Mutating a minibinder against ribosome-binding factor A

The target is ribosome-binding factor A from Coriobacteriia, or possibly one domain of it: MKQSSSSRKVNQQAREVIANALLFEISDPRLALVTITDCEVSFDRSACNVFYTCDAQSYTEVAQAFAAARGRIRSIMAQQLSWRVAPDLRFIRDESVDAAQRIEEALKREAERDASHG

The starting binder is: QENSEEVEEAFARVKKLMAAYAERLLAAEMEDIPEILMELKKRFKDELKSLSPKNRKEAEKRVTKRYQSLVRMVLEKIAAQ

Backbone model:
Amino acid sequence: MKQSSSSRKVNQQAREVIANALLFEISDPRLALVTITDCEVSFDRSACNVFYTCDAQSYTEVAQAFAAARGRIRSIMAQQLSWRVAPDLRFIRDESVDAAQRIEEALKREAERDASHG
Amino acid sequence: QENSEEVEEAFARVKKLMAAYAERLLAAEMEDIPEILMELKKRFKDELKSLSPKNRKEAEKRVTKRYQSLVRMVLEKIAAQ
Repeated sequence: MKQSSSSRKVNQQAREVIANALLFEISDPRLALVTITDCEVSFDRSACNVFYTCDAQSYTEVAQAFAAARGRIRSIMAQQLSWRVAPDLRFIRDESVDAAQRIEEALKREAERDASHG
Repeated sequence: QENSEEVEEAFARVKKLMAAYAERLLAAEMEDIPEILMELKKRFKDELKSLSPKNRKEAEKRVTKRYQSLVRMVLEKIAAQ
């Protein structure tokens, strides 16, 4: 039960800060194609699940890059959000986006087949 | 609403820059895409460095939101291959 109306706003703020940090504060090219899709901040702000996507073949490298950048991202979050304690960050592959992409590709293939004989 | 016109002008320059890079990224080979994006990130910093700290922070928020749309487009291209 960590979500409330104020939690939704906090989650949006966290996502924006992390996305900004990846663009302006982190120079690791392994993170160049990462999109932050959502964040879930615990109600006491001690933990934050960070959901992301990247190209399908890069998830192992991206996980390693996040591990290397985790401390810096934690510091940026605490400073910019004025939190007294930097949250523990967990970087989690966003499976909903990947599944949607696979379904969309299959539907596109069927539509192209229908259009060629439609 | 201090200096909002400077933010708008800086963001307009960044939008043109992103549009030009979008064409490069759509034409690029997969292994070149990270380098092109790192080049673009450096160009963003150059475009924003003359702004006051407050205006730069505001511009960065707008750039970040727009940049995520560019990355999504690139990821969709890669997934289609």

Every gain, loss or lack of change described here, like every structure, is a computational estimate rather than a measurement.

1. Q: What does Glu60Gln/Val63Leu do in helix 3 of the starting binder? A: The pair is predicted to boost binding and becomes the template, the design on which further mutations are made. Both positions lie against target Phe24 before and after, now with a charge removed and a longer hydrophobic side chain. Binder Gln68 gains contact with target Ala19, and binder Val71 with target Val34 and Thr35, while binder Phe44 leaves Phe24. The helix may sit more snugly, though neither mutation can be credited alone.

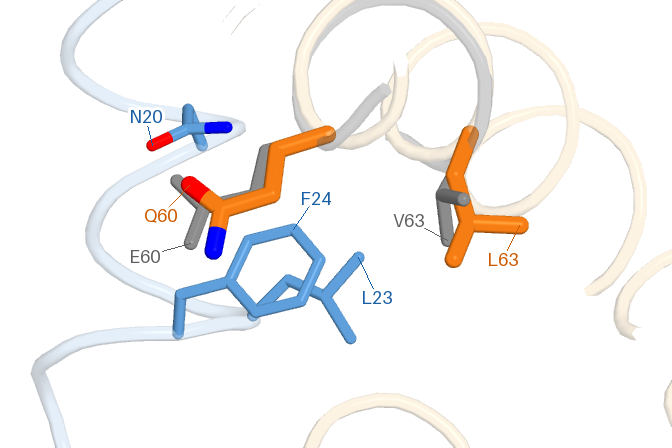
Glu60Gln/Val63Leu is shown near target Asn20, Leu23 and Phe24, with old side chains gray, new ones orange and target residues blue. Here and below, any dashes link polar atoms that lie close in one sampled model; the text counts only contacts that most of the models share.

2. Q: How does Ile33Met/Leu75Phe, spanning helices 2 and 3, fare? A: It scores far below the template. Binder Met33 only grazes target Leu33, where isoleucine rests firmly, and binder Phe75 keeps target Leu33 and Asp55 but loses Cys54. The binder's Val71 and Val74 also shed contacts, suggesting that the new shapes fit this patch poorly despite being hydrophobic.

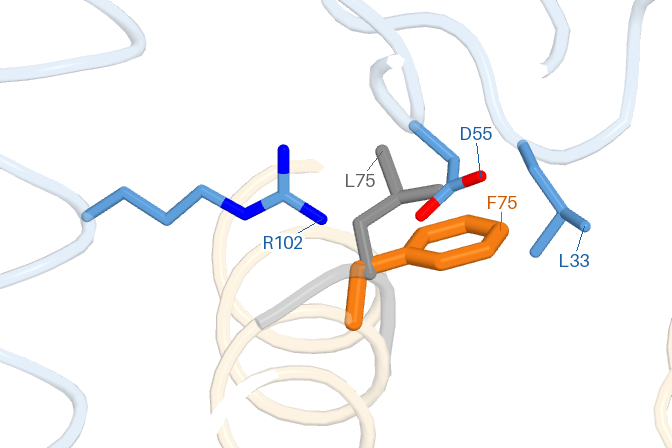
Leu75Phe is shown with target Leu33, Asp55 and Arg102, the old binder overlaid on the new pose.

3. Q: What follows from Val71Gln in helix 3? A: The variant is predicted to bind more weakly. Valine nestles against target Leu33, Val34 and Thr35, whereas glutamine forms hydrogen bonds to Thr35 and the backbone of target Ala32 and Val34. These bonds probably fail to repay the lost packing and the cost of taking an amide out of water.

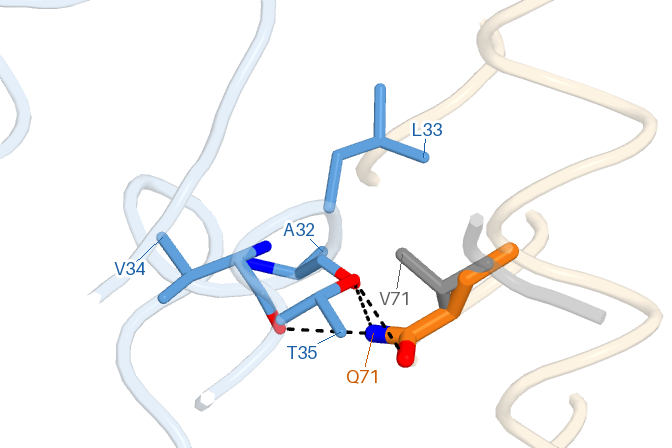
Val71Gln appears beside target Ala32, Leu33, Val34 and Thr35.

4. Q: What is the effect of Arg72Asp/Ile78Phe, further along helix 3? A: The calculation disfavors it. Binder Asp72 contacts and hydrogen-bonds to target Thr35, which arginine only brushes. Binder Phe78 finds no lasting partner, giving up isoleucine's faint touch on target Leu33 and Asp55. These contacts do not readily explain the decline.

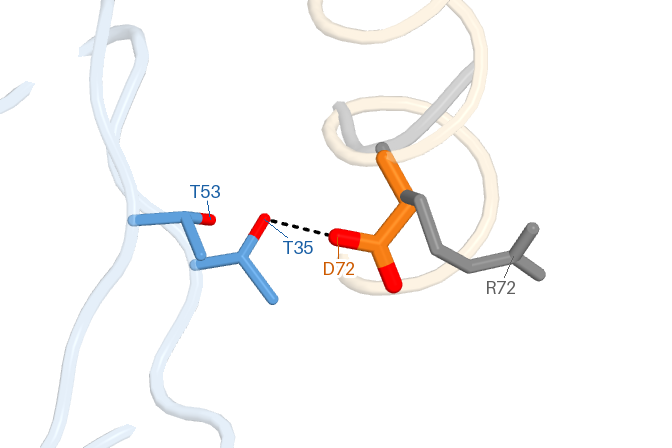
Arg72Asp is drawn with target Thr35 and Thr53.

5. Q: How does Leu37Phe/Val71Ile, in helices 2 and 3, compare with the template? A: It is computed to be highly unfavorable. Both residues still meet target Leu33, but binder position 37 loses target Ala32 and position 71 loses target Thr35. Binder Pro34 comes into contact with Leu33 as binder Val74 leaves it. The added bulk at either position may disturb a close fit.

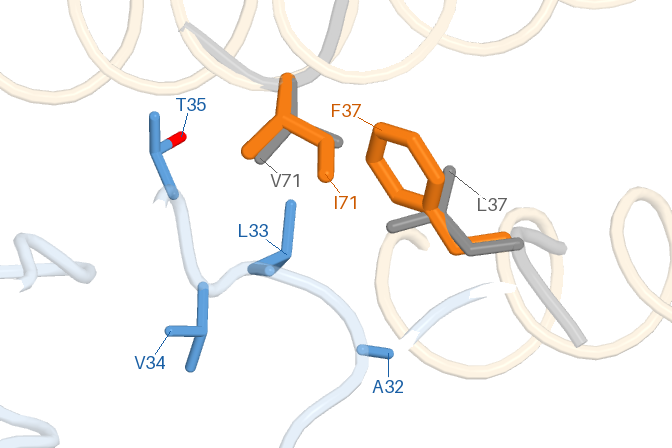
Leu37Phe/Val71Ile is seen alongside target Ala32, Leu33, Val34 and Thr35.

6. Q: What happens with Lys57Arg in helix 3? A: Predicted binding is essentially unchanged, and the template keeps lysine. That residue only skims target Gln80, and arginine makes no persistent contact. Exchanging positive side chains at the fringe of the interface plausibly matters little.

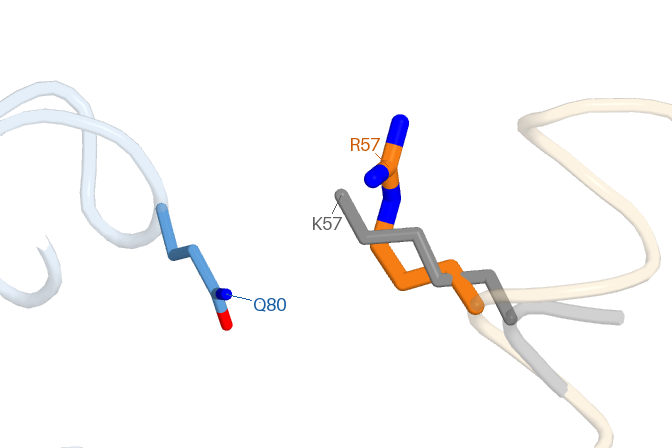
Lys57Arg is shown with target Gln80.

7. Q: What does Gln60Phe do in helix 3? A: It is strongly disfavored by the calculation. Glutamine lies against target Phe24, but with phenylalanine the binder cannot be placed reliably on the target. Pairing aromatic rings can be favorable, yet a rigid ring may not fit here; there are no trustworthy new contacts to confirm this.

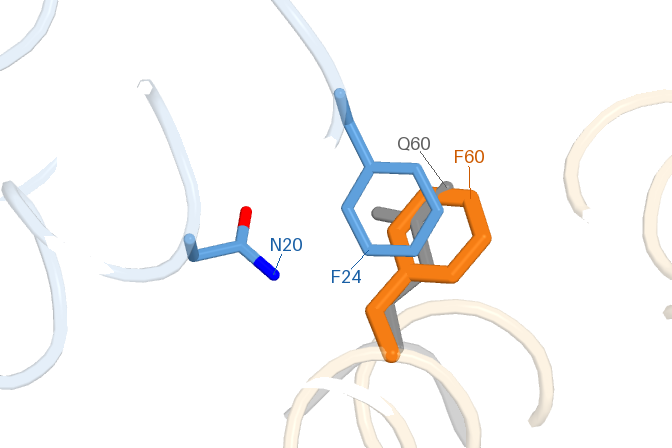
Gln60Phe is drawn with target Asn20 and Phe24.

8. Q: How does Tyr67Ile/Leu75Arg in helix 3 turn out? A: It is predicted to diminish binding greatly. Binder Arg75 retains target Leu33 and Cys54, adding a salt bridge to target Asp55 and hydrogen bonds to target Thr53 and the Cys54 backbone. Binder Ile67, like tyrosine, touches target Leu23. However, binder Thr64 shifts its packing from target Asn20 to Leu23, binder Phe44 loses Leu23, and binder Gln68 loses target Ala19. Disturbed packing may outweigh the polar gains, with either mutation responsible.

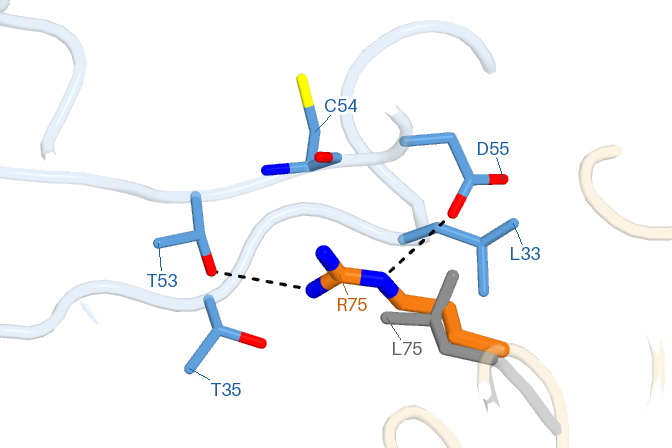
Leu75Arg appears with target Leu33, Thr53, Cys54 and Asp55, the old binder overlaid on the new pose.

9. Q: What comes of Leu48Phe/Val71Phe, in helices 2 and 3? A: This pair scores far below the template. Beforehand, binder Leu48 meets target Phe24 and binder Val71 meets target Leu33 through Thr35; afterward, the model finds no dependable arrangement of the complex. Crowding by one or both rings is a possible cause.

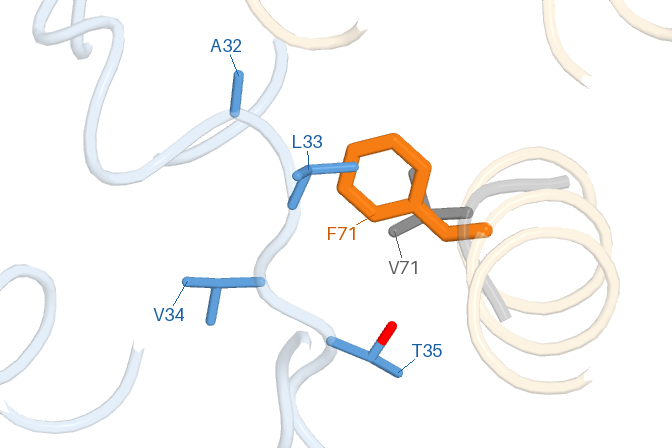
Val71Phe is shown near target Ala32, Leu33, Val34 and Thr35.

10. Q: How does the design respond to Phe44Val/Gln60Tyr, in helices 2 and 3? A: It is predicted to bind much more weakly. Binder position 44 switches from target Leu23 to Phe24, which binder position 60 continues to touch. Along helix 3, binder Thr64, Gln68 and Val71 lose packing against target Asn20, Ala19 and Val34, respectively. Given trial 7, the ring at position 60 is a reasonable suspect, although it is not isolated here.

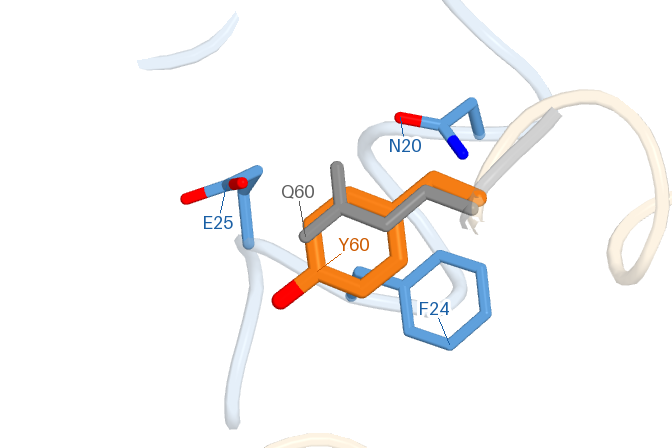
Gln60Tyr is seen with target Asn20, Phe24 and Glu25, the old binder overlaid on the new pose.

11. Q: What is the effect of Gln60Lys in helix 3? A: It scores about level with the template and is not carried forward. Lysine leans on target Phe24 just as glutamine does. This position seems to accommodate flexible polar side chains more readily than aromatic ones.

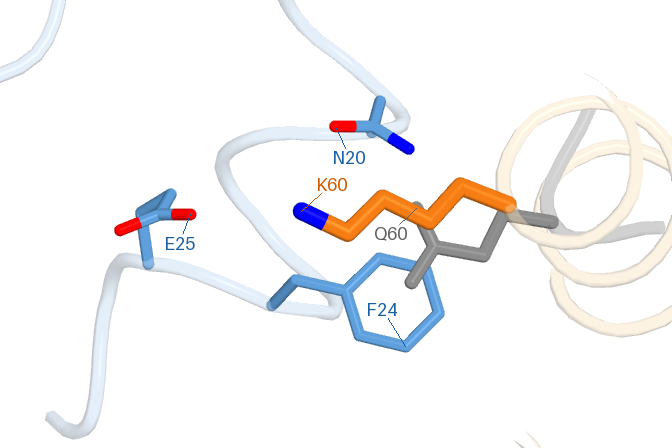
Gln60Lys appears beside target Asn20, Phe24 and Glu25.

12. Q: What happens with Lys57Glu/Tyr67Lys in helix 3? A: The calculation heavily disfavors it. Binder position 57 loses its faint contact with target Gln80. Binder position 67 leaves target Leu23 for Phe24 and a salt bridge with target Glu25, and the whole binder sits differently. Tyrosine's cover over the hydrophobic Leu23 may help hold the original arrangement, though the charge reversal at 57 could also contribute.

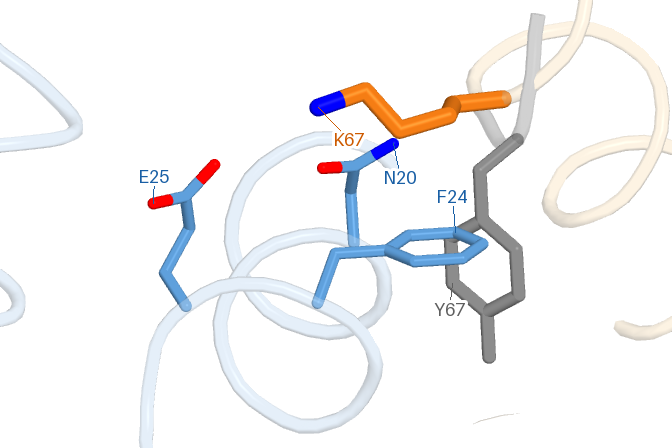
Tyr67Lys is drawn with target Asn20, Phe24 and Glu25, the old binder overlaid on the new pose.

13. Q: How does Phe44Ile in helix 2 fare? A: The variant is predicted to bind more tightly and becomes the template. Phenylalanine contacts target Leu23, whereas isoleucine contacts target Phe24. A smaller, branched hydrophobic side chain may fit better beside that ring. Valine makes the same switch in trial 10, which adds to the suspicion that binder Tyr60 causes the drop there.

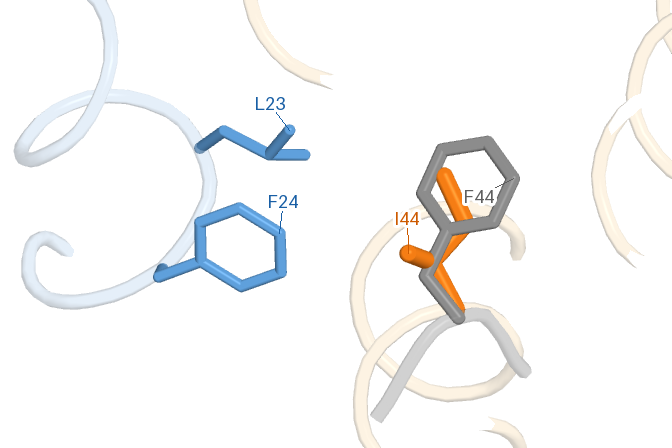
Phe44Ile is shown with target Leu23 and Phe24.

14. Q: What follows from Met38Leu/Thr64Ile, in helices 2 and 3? A: The pair is computed to be very unfavorable. Binder Leu38 keeps target Ser27 and Pro29 but misses Ala32. Binder Ile64 still touches target Asn20 but, lacking threonine's hydroxyl, cannot hydrogen-bond to it, and also loses target Ala19. Binder Met30 parts from target Asp55, and binder Gln68 loses both Ala19 and its bond to the backbone of target Ile36. These scattered losses probably add up.

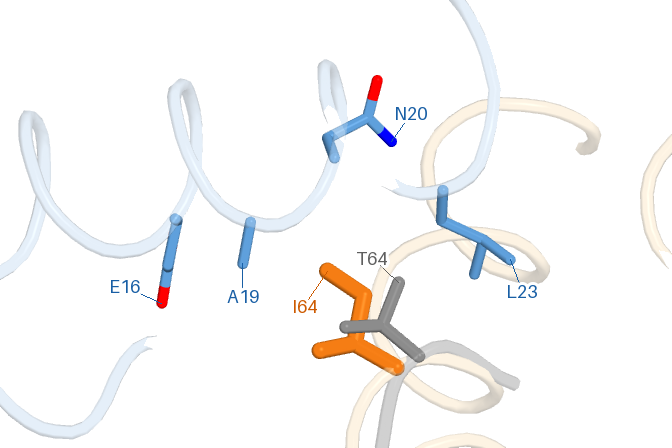
Thr64Ile appears with target Glu16, Ala19, Asn20 and Leu23, the old binder overlaid on the new pose.

15. Q: What does Ile33Val do in helix 2? A: The mutation is computed to be neutral, so isoleucine stays. Either side chain rests against target Leu33, suggesting that isoleucine's extra carbon contributes little.

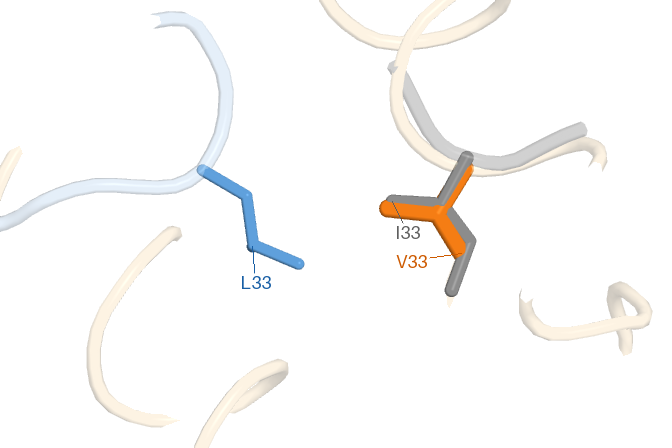
Ile33Val is seen next to target Leu33.

16. Q: How does Lys45Asp/Gln68Lys, in helices 2 and 3, turn out? A: It is predicted to diminish binding sharply. In the template, Lys45 lies against target Phe24, while binder Gln68 touches target Ala19 and Thr35 and hydrogen-bonds to the backbone of target Ile36. The variant's placement is too uncertain to assign contacts. Aspartate lacks lysine's long nonpolar stem, and lysine lacks glutamine's amide, so either loss could matter.

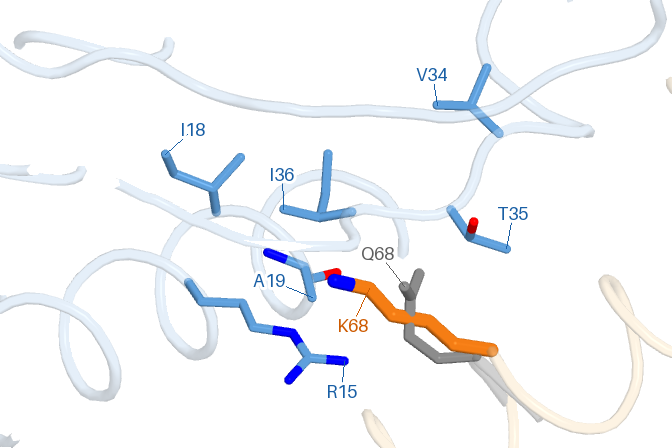
Gln68Lys is drawn with target Arg15, Ala19, Thr35 and Ile36, the variant overlaid on the earlier design's pose.

17. Q: What comes of Leu48Val in helix 2? A: It scores on a par with the template and is not adopted. Valine preserves leucine's contact with target Phe24, and binder Ile44 gains contact with target Leu23. That adjustment may compensate for the shorter side chain.

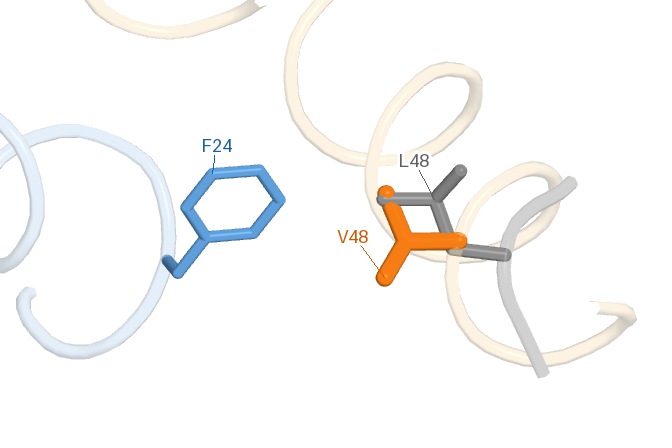
Leu48Val is shown beside target Phe24.

The best design overall carries Phe44Ile/Glu60Gln/Val63Leu, scores above the starting binder and has a confidently predicted interface. Its sequence is: QENSEEVEEAFARVKKLMAAYAERLLAAEMEDIPEILMELKKRIKDELKSLSPKNRKEAQKRLTKRYQSLVRMVLEKIAAQ

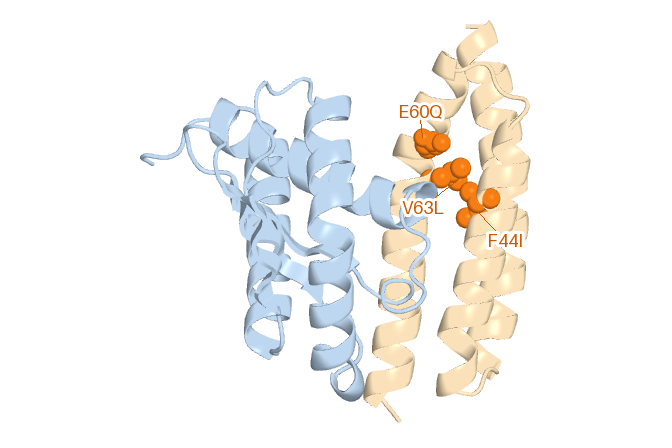
The final complex is shown with the target pale blue, the binder pale orange and the Phe44Ile/Glu60Gln/Val63Leu side chains as orange spheres.

The predictions favor a binder whose helices 2 and 3 cover two hydrophobic patches on the target. At the first, binder Ile44, Lys45, Leu48 and Gln60 surround target Phe24, while binder Lys41 and Tyr67 cover target Leu23. Isoleucine is preferred to phenylalanine at binder position 44, leucine or valine serves at 48, and glutamine or lysine suits 60.

At the second patch, binder Ile33, Leu37, Val71, Val74 and Leu75 gather around target Leu33. Modest aliphatic side chains appear to suit it, with valine acceptable at 33 and preferred to glutamine at 71. The favored design also keeps hydrogen bonds from binder Lys41 to the backbone of target Leu22 and Ile26, from binder Thr64 to target Asn20, and from binder Gln68 to the backbone of target Ile36.

The calculations argue against an aromatic ring at binder position 60 and against trading close packing for extra hydrogen bonds or salt bridges. They also discourage added bulk around target Leu33 and replacement of binder Met38, Lys45, Thr64, Tyr67 or Gln68, though that evidence comes only from paired mutations.